Designing a nanobody against a bacterial Nudix hydrolase domain

The target is a bacterial protein containing a Nudix hydrolase domain. The site considered here spans strands, helices and loops, with a mixture of charged, polar and hydrophobic side chains.

Target sequence: MRCLFTMDTKDYPKDGKRIVRPSTRSIIIKENRLALVYSQKYHYYKFPGGGIEAQEDPKSALIRETLEETGLAVIPTSIREYGYVHRIQKGEPEGIFIQDNYYYFCETRQGVGGTHLDDYEEAEGFTLAFVTSEEALQENQLKDHASADPLMIQRESRVMNLLVAEGYLDKKR

Starting nanobody sequence: QVQLVESGGGLVQAGGSLRLSCAASGFTISYYSMAWYRQAPGKEREWVAAIGPLDGGTKYADSVKGRFTISRDNAKNTVYLQMNSLKPEDTAVYYCYVKPPGGYWGQGTQVTVSA

Predicted starting complex, target first:
């Protein structure tokens, strides 16, 4: 899987203990719109996804996290690699935090009943929407995100810009 | 301008059924998460059911699971709440809500369930 870009803060000791937190992200495109998760609390859009658990394969993590966050049921045979973003920064409380976010194109079918859609929204403040890249990029650029992770928001926005630049999306259509 | 208009409320005996409608204008409901909330007299507004955009699923509060069904007709730009096996504790004003970034509430429709 190709590296899309690296986000390196260079604010950590070179010999610090490494804490590695790989994650998966689903790219779901329908009618020139992205399936994105909107944070009501912090006013940003992100791709559905989350951390890969111990001994969990990336495809299983993608399906699980997408369903939990959005209620969208990923079709496993539709999953195709896009690329990854390498993120490295000072760890908390110490050391080196490393997170590779693996982005996959995928298709979905009708969601299953009884998903955690609203429970996830209440706990995390997230809401699923299908939005144009312009709508998502404007929100991520123009709003005050308060205490939300600025590197994560920047990462998501850069991936959206890459999808437009590479012809997978028209910014307005 | 965005507008949500609920209808279908009324008086019904316990064990009966009602179907609520939420007609939306000014936006396309198929791209957003939609929800029903309710508020009984003297209580806080509580979540009842939600439906995700397009291929998204549905979710229900435990108190209504198996009795209520949320659905959407994209051609009519309308969300429904089918309420079966109604109980007196279901008595409330029911509100339609388009989740953020929309963040709009309807005016509400009264549901009264008599013993």
């Amino acid at each position: 899987m190709r590296c899309l870009f690296t986000m390196d803060t260079k604010d950590y000791p070179k010999d610090g203990k490494r804490i590695v937190r790989p994650s998966t992200r689903s790219i779901i495109i329908k009618e020139n719109r992205l399936a994105l998760v909107y944070s009501q609390k912090y006013h940003y859009y992100k791709f559905p996804g989350g951390g890969i658990e111990a001994q969990e394969d990336p495809k299983s993590a993608l399906i699980r996290e997408t369903l939990e966050e959005t209620g969208l049921a990923v079709i496993p045979t539709s999953i195709r690699e896009y690329g990854y973003v390498h993120r490295i920064q000072k760890g908390e409380p110490e050391g080196i935090f490393i997170q590779d976010n693996y982005y996959y194109f995928c298709e979905t079918r009708q969601g299953v009943g009884g998903t955690h859609l609203d429970d996830y929204e209440e706990a995390e403040g997230f809401t699923l929407a299908f939005v144009t890249s312009e709508e998502a990029l404007q929100e991520n650029q123009l709003k005050d995100h308060a205490s939300a992770d600025p590197l994560m928001i920047q990462r998501e926005s850069r991936v959206m810009n890459l999808l437009v630049a590479e012809g997978y999306l028209d910014k307005k259509r | 301008q965005v507008q949500l208009v609920e209808s279908g409320g009324g008086l019904v005996q316990a064990g009966g059924s009602l179907r609520l409608s939420c007609a939306a204008s000014g936006f396309t409901i198929s791209y957003y998460s939609m929800a029903w909330y309710r508020q009984a007299p003297g209580k806080e507004r509580e979540w009842v059911a939600a439906i995700g955009p397009l291929d998204g699923g549905t979710k229900y509060a435990d108190s209504v699971k198996g009795r209520f069904t949320i659905s959407r007709d994209n051609a009519k730009n309308t969300v429904y709440l089918q309420m079966n096996s109604l109980k007196p504790e279901d008595t409330a004003v029911y509100y339609c809500y388009v989740k953020p970034p929309g963040g709009y509430w309807g005016q509400g429709t009264q549901v009264t369930v008599s013993a």

Residues are numbered sequentially along each chain, not by an antibody scheme, and CDR1 to CDR3 are the binder's variable loops. All structures and shifts in binding described here are computed, not measured.

What does P53T do in the binder's CDR2? The starting design has no reliable modelled pose, so Pro53 has no known partners. Predicted affinity falls. The variant's placement is also uncertain, leaving no contacts to explain why.

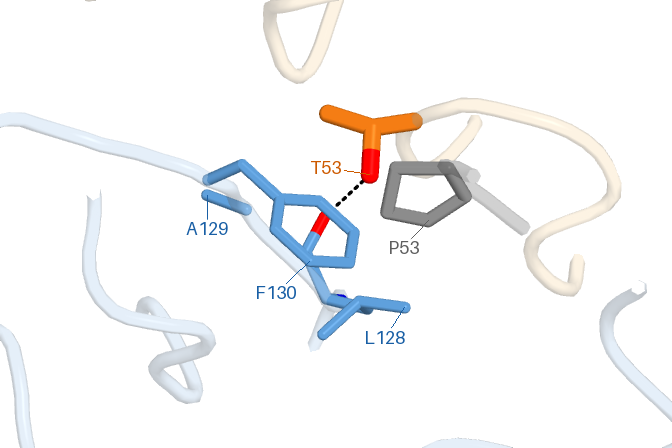
P53T near target Leu128, Ala129 and Phe130, with the old side chain gray, the new one orange and target residues blue. Dashes in these pictures mark polar contacts in a single prediction; the discussion ignores those that don't recur across predictions.

How does S33I fare in CDR1? It replaces a small polar serine, whose contacts are unknown, with a branched hydrophobic residue. Predicted affinity falls relative to the start, and the pose stays unresolved.

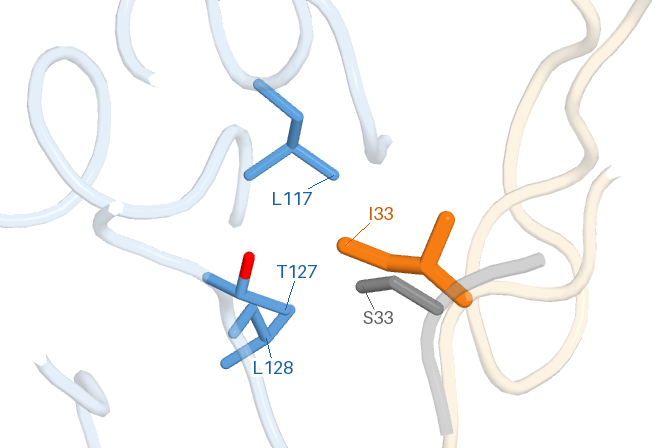
S33I beside target Leu117, Thr127 and Leu128.

What follows from Y31R, also in CDR1? An aromatic ring with no assignable partner gives way to a positive charge. The result is a fall in predicted affinity, without a dependable structure to interpret.

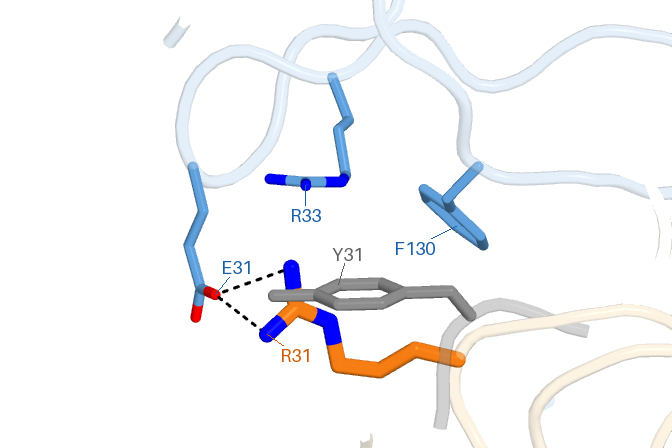
Y31R with target Glu31, Arg33 and Phe130.

What happens when L54A shortens a CDR2 side chain? Binder Leu54 cannot be placed against the target in the starting design. Predicted affinity falls, and lost hydrophobic surface is only a guess at the cause.

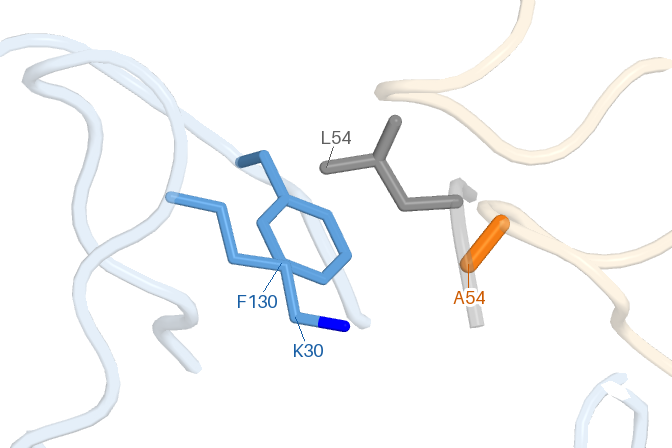
L54A near target Lys30 and Phe130.

What about Y31D/P100R, which adds opposite charges to CDR1 and CDR3? Neither old residue has established contacts. Predicted affinity falls for the pair, with no clear pose and no way to separate the changes.

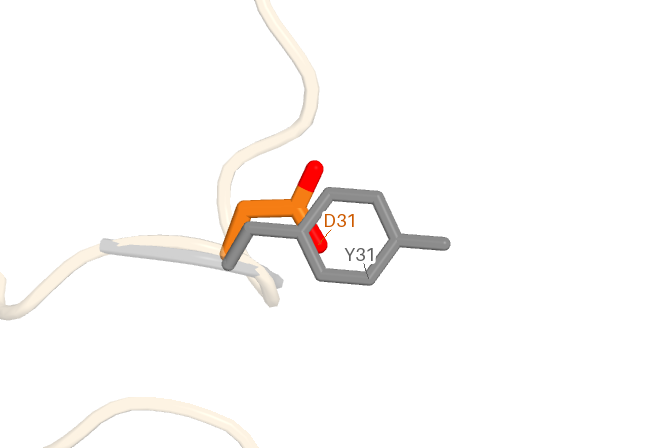
Y31D, with the old binder laid onto the new pose and no target residue close enough to draw.

How does CDR3 respond to K99M? This removes the charge of a lysine whose partners are undefined, while keeping a long side chain. Predicted affinity falls, for no visible structural reason, and the start remains the running best.

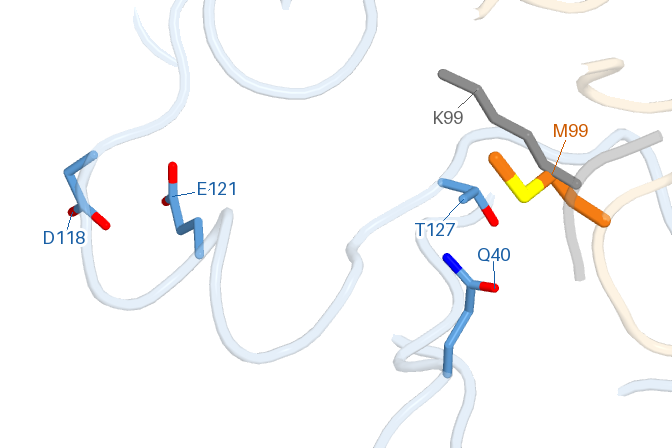
K99M among target Gln40, Asp118, Glu121 and Thr127.

What does S30K do in CDR1? Binder Ser30 likewise has no assignable contacts. Predicted affinity rises sharply, and this variant becomes the running best. The nanobody now takes a well-defined pose in which its Lys30 forms a salt bridge with target Glu31. Lysine offers reach and positive charge that serine lacks, and that pairing probably helps locate the whole interface.

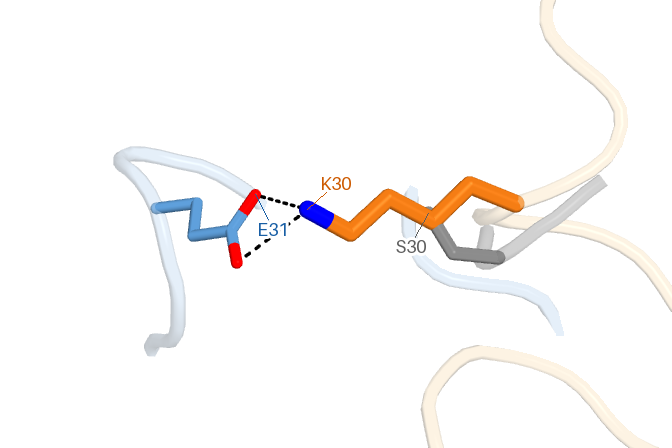
S30K beside target Glu31.

With Lys30 carried forward, what comes of S33R/L54P? Binder Ser33 rests against target Tyr120, and binder Leu54 against target Lys30 and Phe130. Predicted affinity falls steeply, and the pose becomes uncertain. Arginine may crowd a tight space, or proline may distort CDR2, but neither is tested alone.

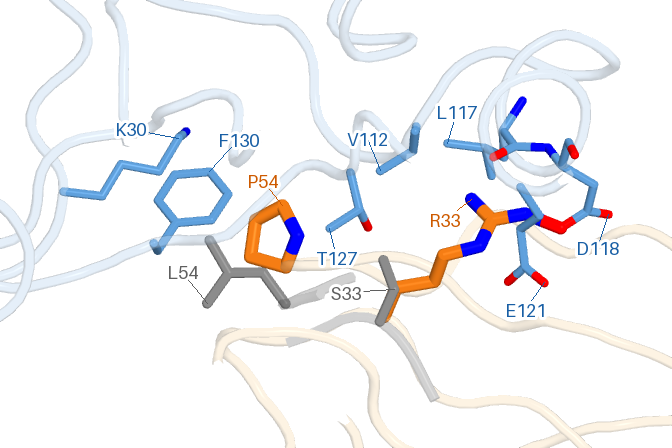
S33R/L54P with target residues including Lys30, Leu117, Glu121 and Phe130.

How does G57Q/K99R compare? In CDR2, Gly57 shares a backbone hydrogen bond with target Gly113. Binder Lys99 lies against target Gln40 and Thr127 and hydrogen-bonds to the backbone of target Asp119 and Glu122. Predicted affinity falls. Gln57 only grazes the target, while Arg99 keeps just the Gln40 contact, and binder Tyr37 loses its hydrogen bond to the backbone of target Tyr120. The missing bonds plausibly account for the fall, though either change could be responsible.

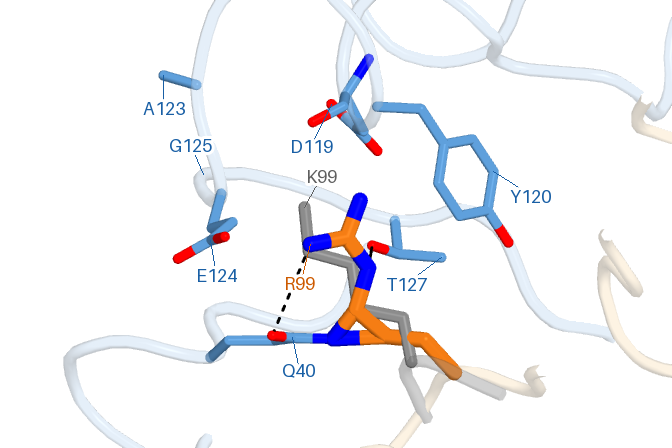
K99R near target Gln40, Asp119, Tyr120 and Thr127.

What is the effect of K99P? It replaces the same lysine, with its packing and its bonds to the target backbone. There is a large fall in predicted affinity, and no trustworthy pose remains. Proline cannot donate those hydrogen bonds, and its ring may force CDR3 into an unsuitable shape.

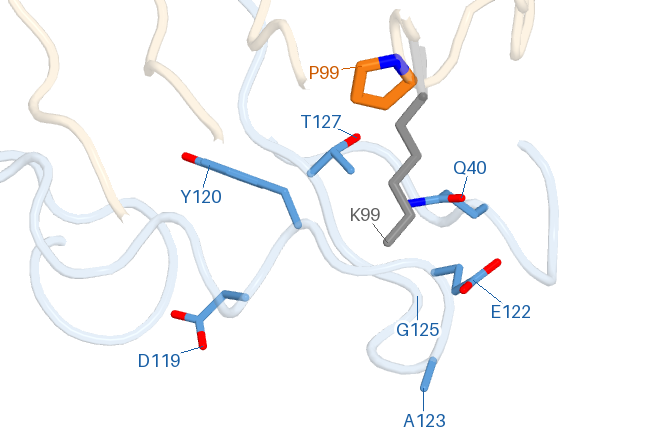
K99P with target Gln40, Asp119, Glu122 and Thr127.

Where does K30S/K99R lead? Binder Lys30 pairs with target Glu31, while Lys99 reaches the backbone of target Asp119 and Glu122. Predicted affinity falls a long way, and the binder's position is again unclear. Losing the salt bridge is a likely contributor, since every design with Ser30 has lacked a settled pose, although Arg99 may add to the cost.

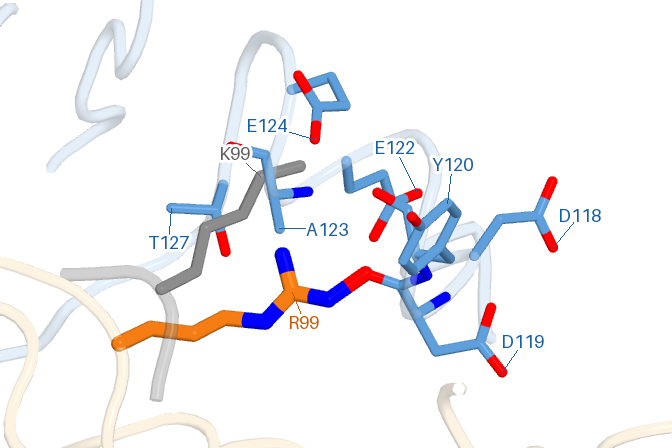
K99R among target Asp118, Asp119, Glu122 and Thr127.

What does I51F do in CDR2? Ile51 makes no consistent contact with the target. Predicted affinity is essentially unchanged, so the running best keeps isoleucine. Phe51 just brushes target Leu117. Binder Trp47 shifts from target Glu121 to Asp118, binder Lys59 also meets Asp118, and binder Ala50 leaves target Tyr120. These gains and losses may cancel.

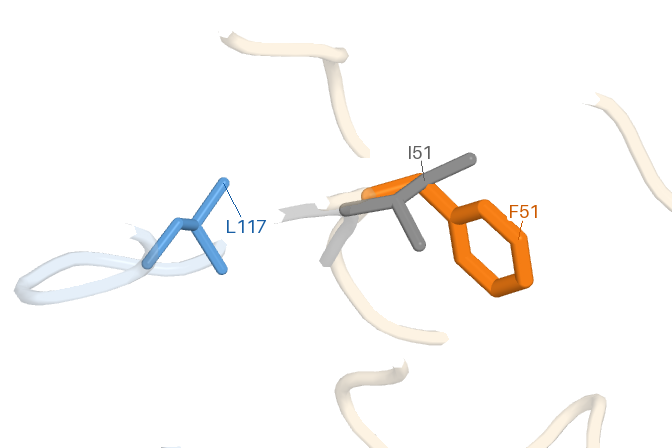
I51F beside target Leu117.

How does CDR1 take Y31Q/S33N? Binder Tyr31 hydrogen-bonds to target Glu31, sits against target Arg33 and Phe130, and pairs its backbone with that of Phe130. Binder Ser33 touches target Tyr120. Predicted affinity falls sharply, leaving no reliable pose. Glutamine probably cannot reproduce the ring's broad packing, but the larger residue at binder position 33 could also be responsible.

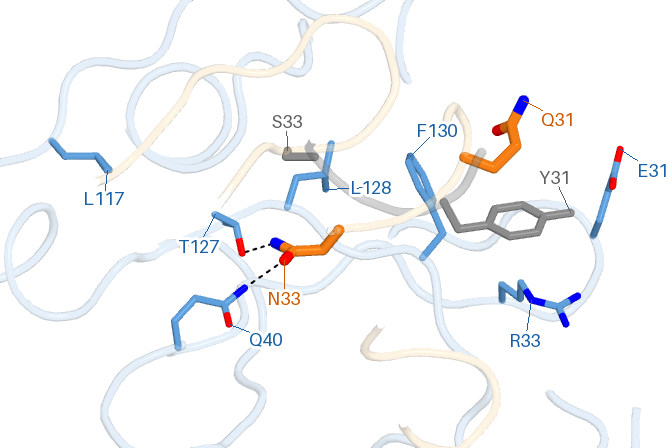
Y31Q/S33N with target residues including Glu31, Arg33, Leu128 and Phe130.

What happens with Y97A/P100R in CDR3? Tyr97 skims target Gln40 and Tyr120, while Pro100 rests on target Tyr38, Thr127 and Ala129. Predicted affinity rises, and both changes join the running best. Ala97 has no lasting contact, but Arg100 forms a salt bridge with target Glu135. Binder Pro101 gains packing against target Tyr45 and Glu139, as does binder Ala50 against target Thr115. Charge pairing and a resettled loop may both help, though this variant cannot divide the credit.

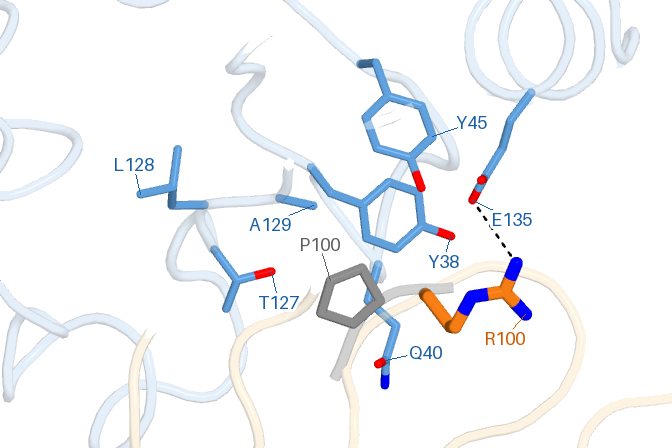
P100R near target Tyr38, Thr127, Ala129 and Glu135.

In this new background, what does K99G do? Binder Lys99 still bonds to the backbone of target Asp119 and Glu122, and now leans on target Tyr120 and Thr127. Predicted affinity rises, so Gly99 is carried forward. The contacts do not explain this: glycine only grazes target Gln40, Tyr120 and Thr127, and binder Trp47 loses its packing against target Leu117. Perhaps backbone freedom lets CDR3 settle more comfortably, a benefit that methionine, arginine and proline would not offer in exchange for lysine's bonds.

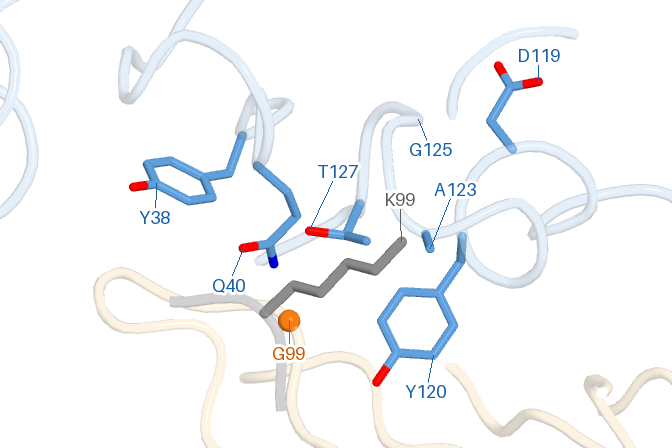
K99G with target Gln40, Asp119, Tyr120 and Thr127.

What comes of Y32Q/L54V? In CDR1, Tyr32 covers target Ala129 and Val131 and hydrogen-bonds to target Glu135, while binder Leu54 contacts target Lys30 and Phe130. Predicted affinity falls heavily. Gln32 scarcely reaches target Leu128 and Ala129, and Val54 retains only Phe130. Binder Asp55 gains a salt bridge with target Lys30, and the Gly99 backbone bonds to target Thr127, but these polar contacts apparently cannot repay the packing lost at one or both positions.

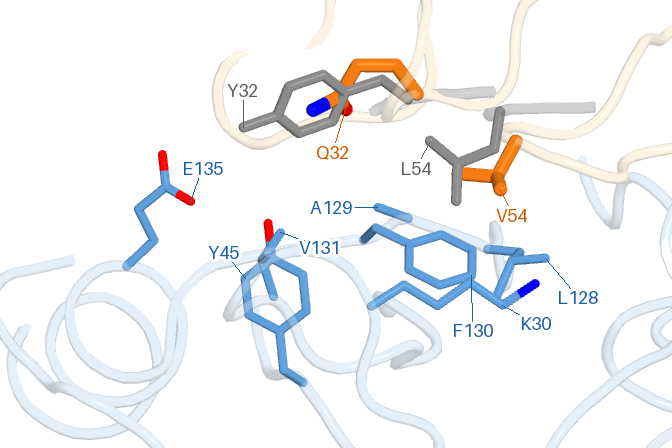
Y32Q/L54V among target Lys30, Ala129, Phe130, Val131 and Glu135.

What if R100P restores the original proline? In the running best, Arg100 now makes only glancing contact with target Tyr38, Gln40 and Glu135. Predicted affinity falls, and arginine stays. Pro100 finds no steady partner, although binder Ser33 and Pro53 gain contacts with target Gly114. This isolates a benefit of arginine over proline in this background, possibly from attraction to the acidic surface nearby or from a less constrained backbone.

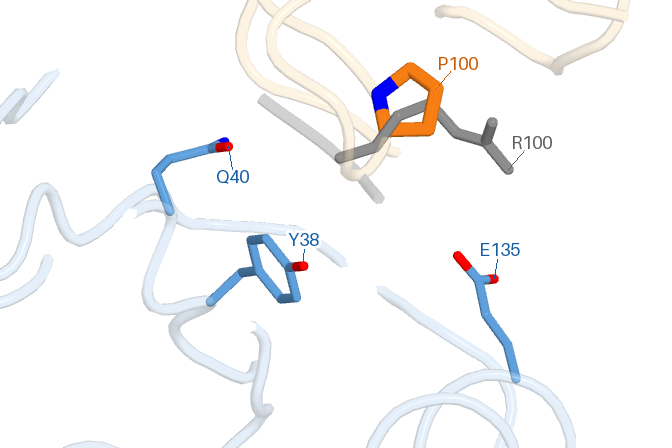
R100P beside target Tyr38, Gln40 and Glu135.

How does Y32F fare? Binder Tyr32 sets its ring against target Ala129 and Val131 and hydrogen-bonds to target Glu135. Predicted affinity holds about level, and the running best keeps tyrosine. Phe32 preserves the packing without the hydrogen bond, suggesting that the ring matters more than its hydroxyl.

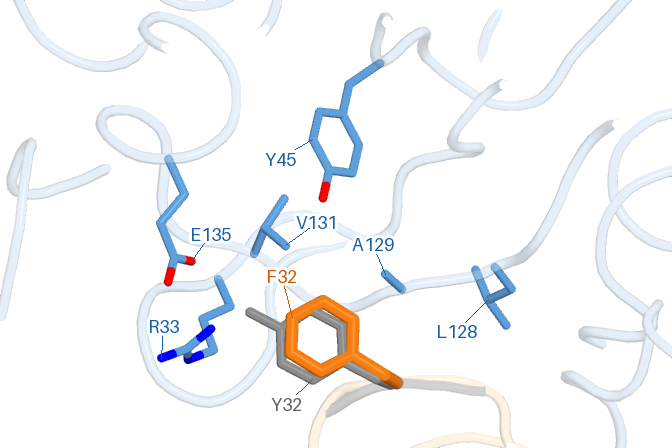
Y32F with target Ala129, Val131 and Glu135.

The best design overall carries S30K/Y97A/K99G/P100R. Its predicted affinity is far above that of the start, and its interface is modelled with confidence.

Final nanobody sequence: QVQLVESGGGLVQAGGSLRLSCAASGFTIKYYSMAWYRQAPGKEREWVAAIGPLDGGTKYADSVKGRFTISRDNAKNTVYLQMNSLKPEDTAVYYCAVGRPGGYWGQGTQVTVSA

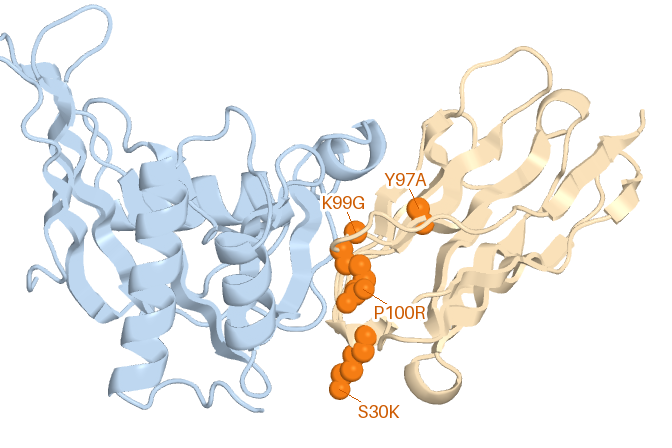
The whole final complex, with the target pale blue, the binder pale orange and side chains that differ from the start as orange spheres.

The predictions favor a binder anchored through CDR1. That means lysine at position 30 facing target Glu31, tyrosine at 31 against target Arg33 and Phe130, and an aromatic ring at 32 over target Ala129 and Val131. A small serine suits position 33, and the backbones of binder residues 31 and 33 bond to those of target Phe130 and Leu128. In CDR2, Pro53 and Leu54 supply hydrophobic packing around target Phe130, while Lys59, never varied, pairs with target Asp118. In CDR3, the favored combination is Ala97, a flexible Gly99 and Arg100, with Pro101 against target Tyr38, Tyr45 and Glu139, though the alanine's own contribution is unknown.

The predictions argue against giving up the binder's Lys30 or placing proline at 99 or 100. More tentatively, because the evidence comes from paired changes or uncertain poses, they also disfavor removing the rings at binder positions 31 and 32, enlarging residue 33 or shortening Leu54.